A binder for this site on a MerR family transcriptional regulator from Actinomycetes has to deal with a chemically mixed surface. A cluster of positively charged arginines lies on one side, a patch of nonpolar side chains and a lysine on the other, and histidines in between. The structures and binding effects described here all come from computation, not experiment.

Target sequence: MKSIGEVAARFGLPTHVLRHWEAEGLLAPARAGDRRRYTDADLYQVAAILISKEAGFGLADIRTMLAARTAPARHEVMARHRERLLARIARAQAALDMLEGGLECPHDDIMTCPHFQGFLADRLQSPAATEPDRRTADRS

Starting binder, 65 residues: GNPWYEDYTPEEVFEIILRILVRDLAEGDFESMEDFREELADAESYLRALGLTEEEKERALRAVQ

Modelled complex:
């Protein structure tokens, strides 16, 4: 069994983060006397929270996902997050396309760059005509 | 950004952490007042790196009564 300080050091977390996760219902370490004691199961729970945060889940979704008693409930949270990730990928790809065109452009003034002018024109037109599905969804 | 406390300002986070640490002190989760003060100082240093000001800190301290 490990103390809060030992767990914090092991995972590279501030101790106040572990206390906050417990207050949010994500951890429930036992008490030995007055002190928190983390079991191996608690360490797996800490690791699961970290992996989920690396995947971009917020704490409320992590709590729902890890506490879910049925696969459908967990899948709903995951499916919403997948859509958020796909949207982020699409935006990142559009930004990369703009950058790559700019890196190839010899113009001193970016406002005269034909590639950048294309992005400006697309932005100034109706959103339904040019952006959400074709450039980003089709590439993924 | 605040990697551990999404959607909170540094002042809000400091108040949250302070309330938790004071509660835990009262429940006996610290071996000494020195350990409590050290954890509080660590939290303050973390939040000062994120922009917590002295006035915001003092305001949060007054709010936790």
């Amino acid at each position: 069994m490990k103390s809060i300080g030992e767990v914090a050091a092991r995972f590279g977390l501030p101790t106040h983060v572990l206390r906050h996760w417990e207050a949010e219902g994500l951890l429930a370490p036992a008490r030995a006397g007055d002190r928190r004691r983390y079991t191996d199961a608690d360490l797996y729970q800490v690791a699961a929270i970290l992996i989920s945060k690396e995947a971009g889940f917020g704490l409320a979704d992590i709590r729902t996902m890890l506490a879910a008693r049925t696969a459908p409930a967990r899948h709903e949270v995951m499916a919403r997050h997948r859509e958020r990730l796909l949207a982020r990928i699409a935006r990142a790809q559009a930004a990369l396309d703009m950058l790559e065109g700019g890196l190839e452009c010899p113009h001193d003034d970016i406002m005269t760059c034909p590639h950048f002018q294309g992005f400006l024109a697309d932005r100034l037109q109706s959103p339904a005509a040019t952006e959400p599905d074709r450039r980003t969804a089709d590439r993924s | 950004g605040n990697p551990w406390y999404e959607d909170y300002t540094p002042e809000e986070v400091f108040e949250i952490i302070l309330r938790i640490l004071v509660r835990d002190l009262a429940e006996g989760d610290f071996e000494s007042m020195e350990d409590f003060r050290e954890e509080l100082a660590d939290a303050e240093s973390y939040l000062r790196a994120l922009g917590l000001t002295e006035e915001e800190k003092e305001r949060a301290l007054r709010a936790v009564q």

The binder's N-terminal loop lies along the nonpolar patch, its two helices meet target H16 and R19, and the loop joining them faces target R35 and R36. Each variant is built on and compared with the reference, the best design so far, beginning with this one.

## Variant 1: positions 6 and 39

With E6D+E39R, predicted affinity falls. Binder E6 forms a salt bridge with target K53, while E39, in helix 2, hydrogen-bonds to target T15 and pairs with R19. The variant has no reliable pose. An arginine facing R19 would plausibly replace attraction with repulsion, but the two changes are not separated here.

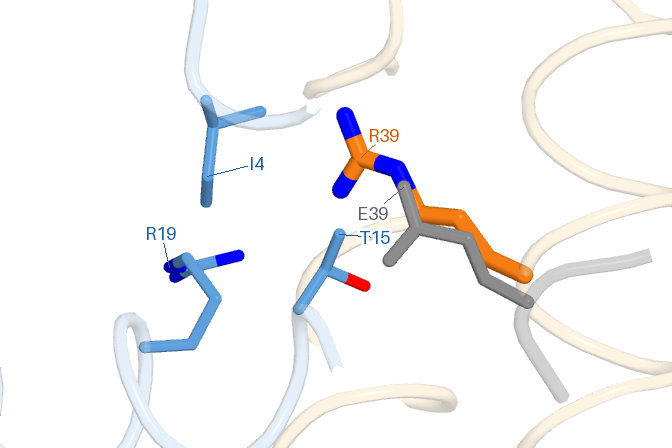
E39R near target T15 and R19, with the old side chain gray, the new one orange and target residues blue. Each close-up shows one of several predicted models, with close polar atoms joined by dashes; the description keeps to bonds found in a majority of the models.

## Variant 2: positions 29 and 43

D29A+A43S brings a large predicted loss. Binder D29 forms salt bridges with target R19, R35 and R36, and A43 rests against target H16. The new complex cannot be placed with confidence. Removing a carboxylate from among the arginines is a likely cause, though the more polar serine may contribute.

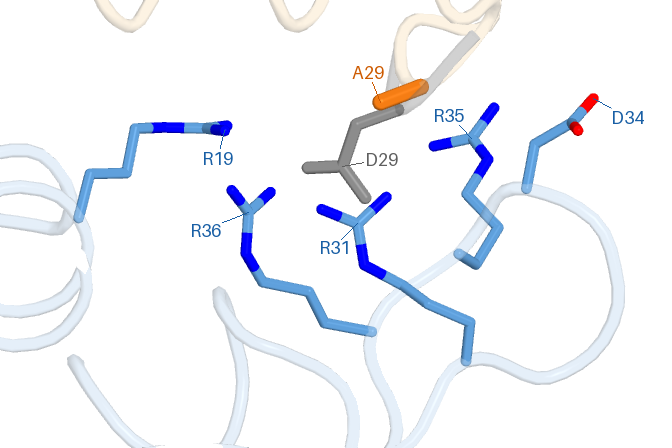
D29A beside target R19, R35 and R36.

## Variant 3: positions 23 and 29

Predicted binding is weaker with R23Q+D29W. Glutamine removes a positive binder charge near target R36, which might be expected to help, but tryptophan cannot make the salt bridges of D29. With no dependable pose, the suggestion that the lost acid outweighs any relief remains an inference.

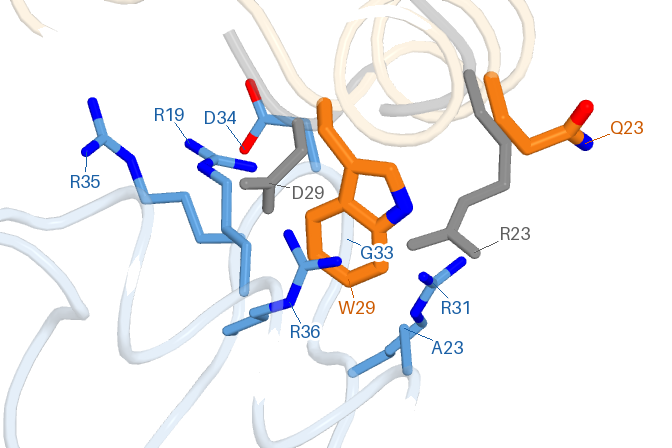
R23Q+D29W near target R19, R31, R35 and R36.

## Variant 4: position 24

D24L sends computed binding sharply down. From helix 1, binder D24 pairs with target R19 and R36. Leucine is similar in size but uncharged, and probably leaves those arginines beside a nonpolar group with no compensating charge. No trustworthy pose emerges.

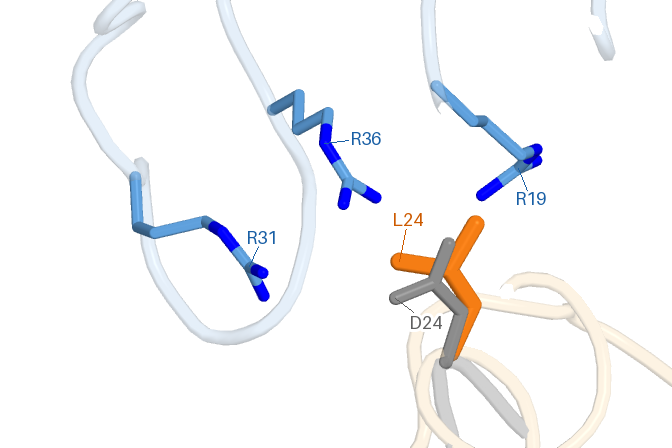
D24L laid onto the earlier design's pose, with target R19, R31 and R36.

## Variant 5: positions 16 and 30

For I16V+F30W, predicted affinity falls. Binder V16 sits against target H20, which I16 only grazed, and W30 lies on target R19 as F30 did. Next door, however, binder D29 loses its salt bridge to R19 and its hydrogen bond to the R36 backbone, and binder R23 approaches the like-charged target R31. The larger ring may disturb this charged network, although neither change is tested alone.

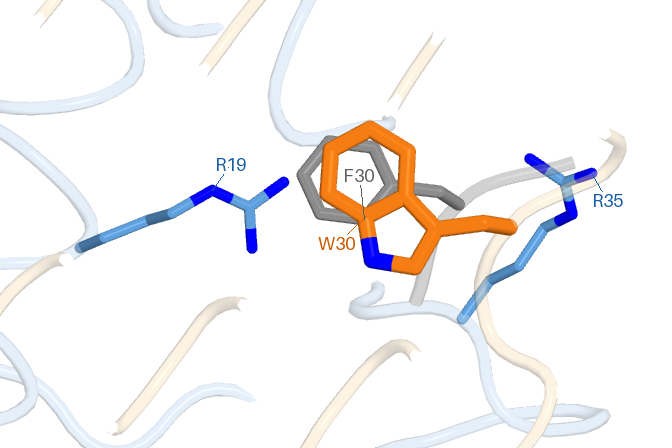
F30W beside target R19 and R35.

## Variant 6: positions 4 and 6

W4Y+E6D gives a predicted gain and becomes the reference. Y4 keeps the tryptophan's contacts with target L13, V17 and W21, gives up P14, L50 and K53, and adds a hydrogen bond from its backbone to W21. The shorter D6 retains the K53 salt bridge, now also lying against target G58 and L59 and hydrogen-bonding to the L59 backbone. Elsewhere, binder Y46 reaches target P14, while D29 loses its bond to the R36 backbone.

The N-terminal loop appears better seated, though the credit belongs to the pair. E6D's presence here also points to E39R as the likelier problem in variant 1.

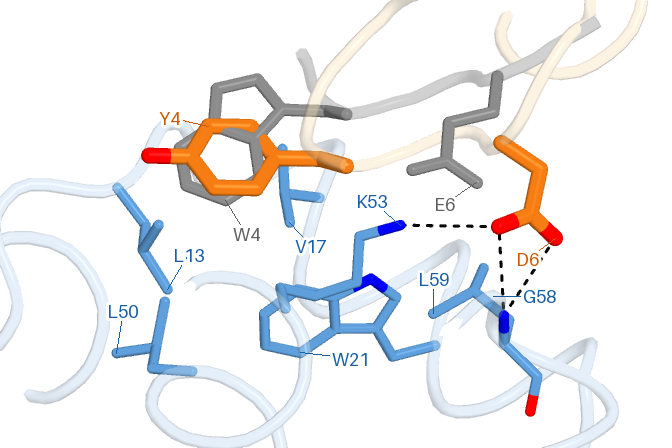
W4Y+E6D among target L13, V17, W21, K53, G58 and L59.

## Variant 7: position 24

Computed binding goes down with D24A. Alanine hardly reaches target R19, so the salt bridges to R19 and R36 disappear, as does binder L21's contact with R19. Binder R23 no longer sits near R36, but this does not compensate. Since both alanine and leucine give predicted losses, the position seems to need its charge.

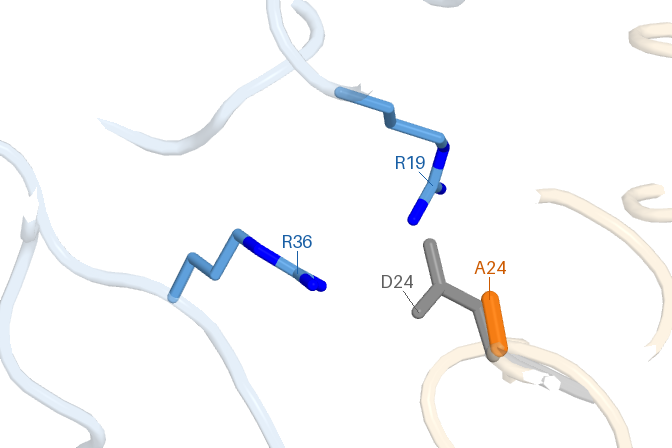
D24A facing target R19 and R36.

## Variant 8: positions 5 and 6

Predicted binding is much weaker with Y5E+D6S. Binder Y5 hydrogen-bonds to target H16 and packs against H16, V17 and H20, whereas E5 ends up near target E24, another negative charge. S6 keeps none of the aspartate's contacts steadily. The loop rearranges, with binder P3 turning to target V17 and W21 and Y4 losing L13, which suggests that the original pair holds it in register.

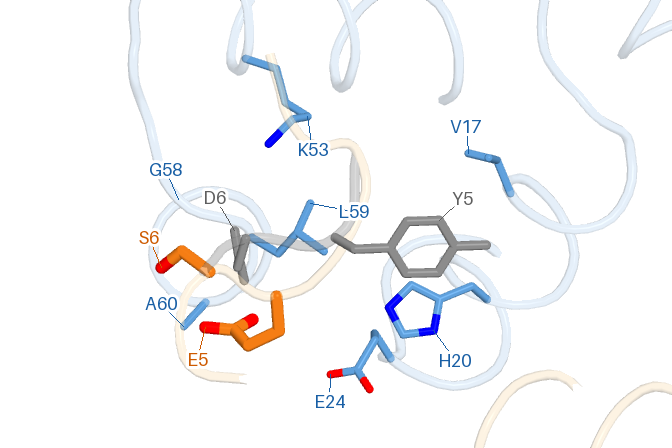
Y5E+D6S near target V17, H20, E24, K53 and L59.

## Variant 9: positions 3 and 43

P3L+A43P produces a steep drop in predicted affinity, and the pose becomes uncertain. Binder P3 hydrogen-bonds to target K53 through its backbone, which leucine could also do. A43 lies in helix 2 against target H16, where proline would remove a backbone hydrogen-bond donor and could kink the helix. That makes A43P the stronger suspect.

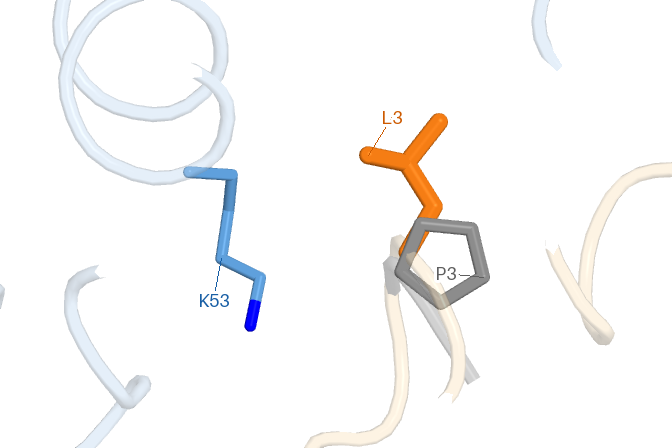
P3L next to target K53.

## Variant 10: position 3

P3F leaves predicted binding about the same, so the reference stays. F3 preserves the backbone bond to target K53 and adds packing against K53 and E54. Binder D29 regains its bond to the R36 backbone, while Y46 loses target P14. The position accepts a large ring, but extra contact brings no clear benefit here.

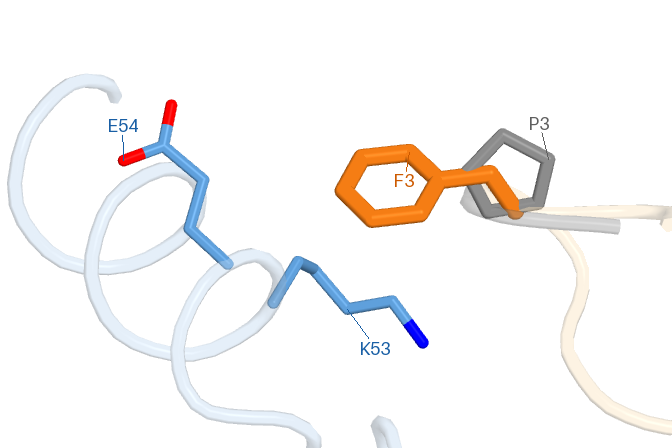
P3F against target K53 and E54.

## Variant 11: position 27

Computed binding is essentially unchanged by E27D, which is not kept. Binder E27 paired with target R31 in the starting design, but in the reference it only brushes target D34, as does D27. Shortening such a peripheral side chain apparently matters little.

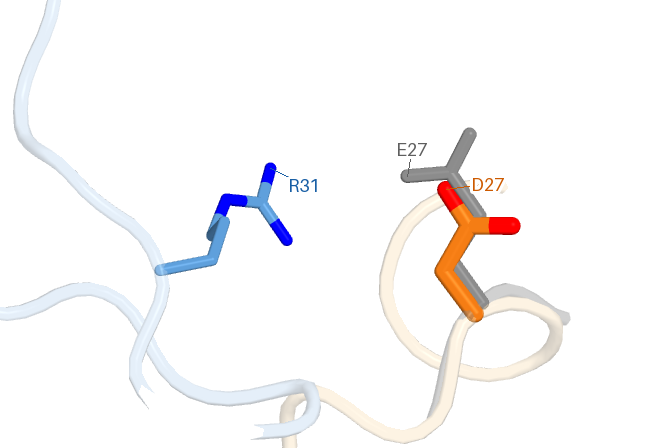
E27D with target R31.

## Variant 12: positions 5 and 6

Y5Q+D6F causes a large predicted loss. The pose shifts: Q5 makes a backbone hydrogen bond with target L59, and F6 settles against target E24, L26, L59, A60 and R63. The tyrosine's hold on target H16 and the aspartate's salt bridge to K53 are gone, and binder P3 and Y4 rearrange as in variant 8. New packing does not seem to replace these specific interactions.

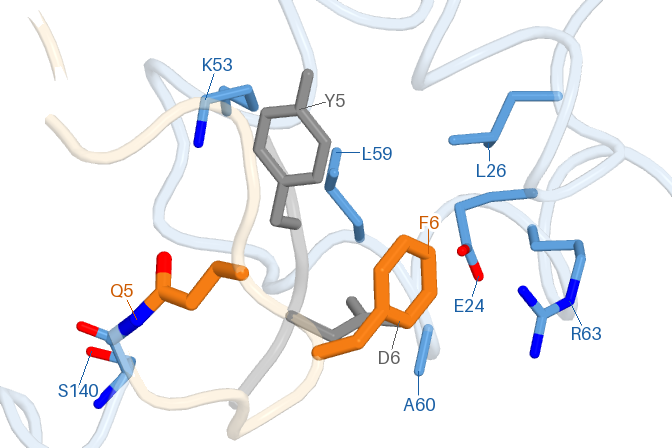
Y5Q+D6F with the old binder laid onto the new pose, near target E24, L26, L59, A60 and R63.

## Variant 13: positions 6 and 24

With D6W+D24E, predicted affinity falls steeply. W6 packs widely, against target W21, L26, K53, G58, L59 and I62, and hydrogen-bonds to the F57 backbone, but cannot form the K53 salt bridge. E24 on the binder still pairs with target R19 and R36, yet binder D29 loses both and sits near the like-charged target D34. Either the missing charge at position 6 or crowding by the longer acid could be responsible.

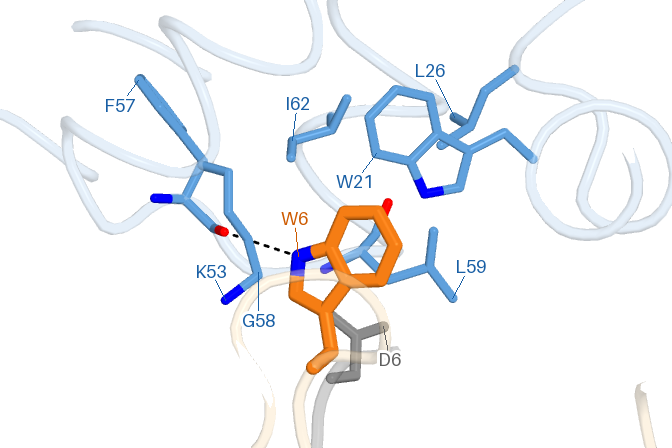
D6W among target W21, L26, K53, F57, L59 and I62.

## Variant 14: positions 30 and 39

Computed binding goes far down with F30G+E39T, and no pose is well supported. Both original residues engage target R19, F30 through its ring and E39 through its charge. Glycine offers no side chain and loosens the loop, while threonine is short and neutral, so R19 probably loses support from both.

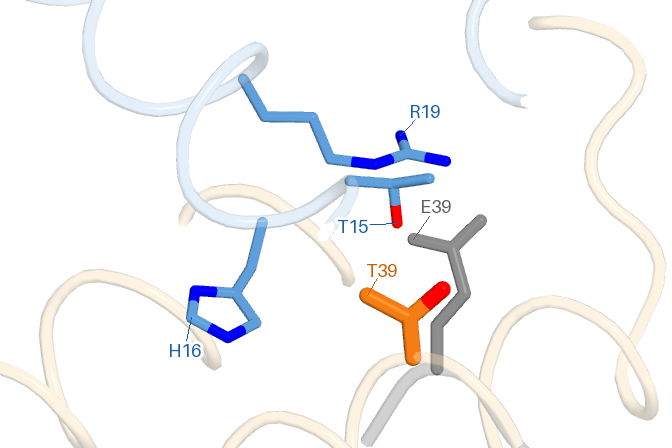
E39T near target T15, H16 and R19.

## Variant 15: positions 17 and 20

I17L+I20M makes predicted binding much weaker. Binder L17 keeps target H16 and adds H20, while M20 leaves H20 for target E22, retaining R19 and A23. Binder Y8 gains contacts with target H20 and E24, but Y5 loses its bond to the H16 backbone and Y46 loses P14. Side-chain shape may matter around the histidines, though the contacts do not readily explain so large a loss.

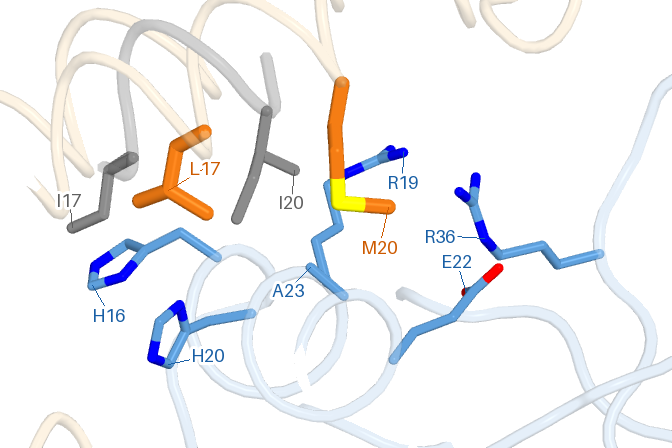
I17L+I20M against target H16, R19, H20, E22 and A23.

## Variant 16: positions 28 and 39

The predicted loss from G28N+E39Y is large, with no reliable pose. Binder G28 makes only glancing contact with target D34 and R35, although its flexibility may help the loop turn. Tyrosine cannot reproduce E39's salt bridge to target R19. Every replacement of E39 so far accompanies a predicted loss, though always alongside another change.

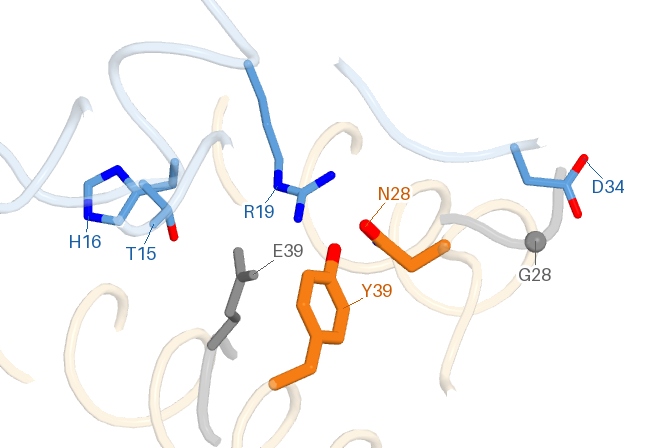
G28N+E39Y laid onto the earlier design's pose, with target T15, H16, R19 and D34.

## Variant 17: position 47

Predicted affinity rises with L47V, which joins W4Y+E6D in the reference. Neither leucine nor valine at this helix 2 position touches the target consistently. Binder E31 gains packing against target R35, and A43 loses contact with H16. The smaller side chain may adjust the binder's own packing, but the contacts give no clear explanation.

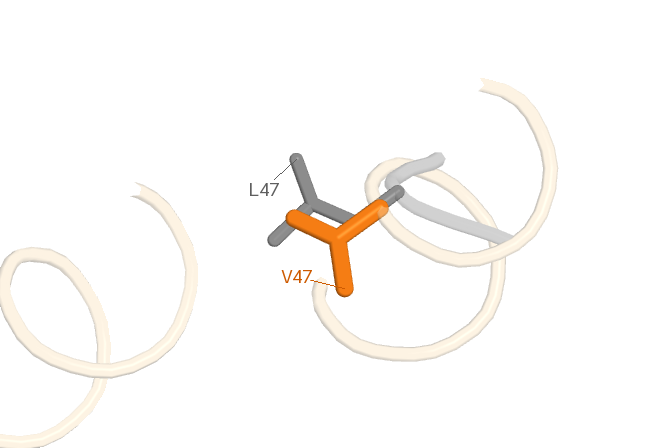
L47V, with no target residue close enough to be drawn.

## Variant 18: positions 3 and 14

P3F+F14L strengthens predicted binding and is carried forward. F3 again keeps the backbone bond to target K53 and lies against K53 and E54. Binder position 14, in helix 1, has no lasting target contact before or after. P3F alone made little difference on an earlier reference, so an indirect effect of F14L is plausible, but the gain could depend on the combination or on V47.

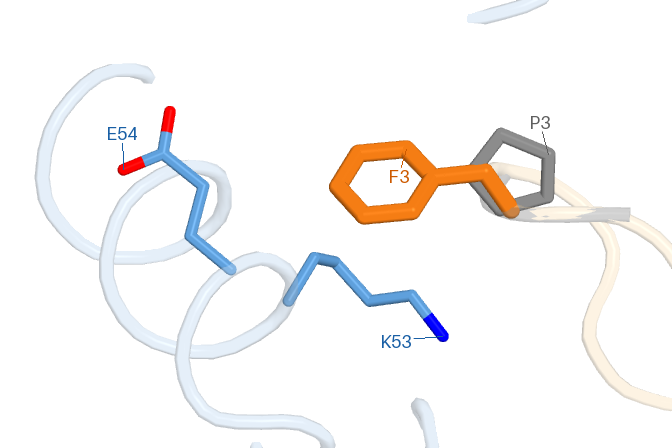
P3F beside target K53 and E54.

## What the predictions favor

The best design is variant 18, which carries P3F+W4Y+E6D+F14L+L47V. Its interface is modelled with confidence, and its predicted binding is much stronger than that of the starting design.

Final binder: GNFYYDDYTPEEVLEIILRILVRDLAEGDFESMEDFREELADAESYVRALGLTEEEKERALRAVQ

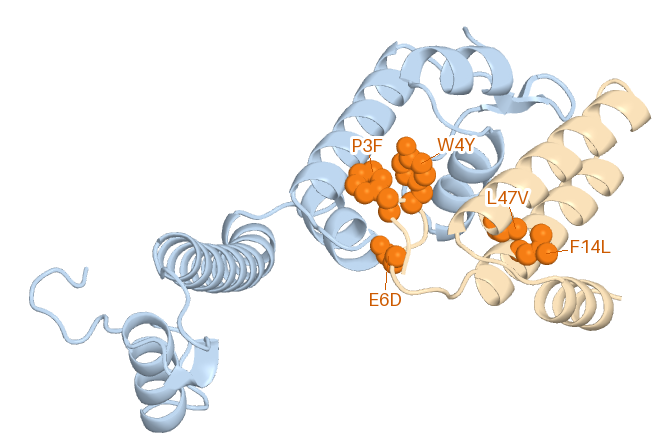
The final complex, with the target pale blue, the binder pale orange and side chains that differ from the start as orange spheres.

At the arginine cluster, the predictions favor acids: binder D24 for target R19 and R36, D29 for R19, R31 and R36, and E39 for R19 and T15. The evidence is most direct for D24, which is changed alone. Binder L21 and F30 add nonpolar packing against R19, and E31 pairs with target R35.

Around target H16 and H20, they favor keeping binder I17, I20 and Y46, together with Y5, whose side chain can both pack and hydrogen-bond. The N-terminal loop does best with Y4 on target L13, V17 and W21, and a short acid at position 6 that reaches both K53 and the L59 backbone. Binder positions 3 and 27 tolerate the changes tested alone, and smaller nonpolar residues at 14 and 47 may help indirectly.

The changes to avoid, on these predictions, are neutralizing or reversing the acids that face target R19, putting proline into helix 2, and trading the specific polar contacts of binder Y5 and D6 for broader packing.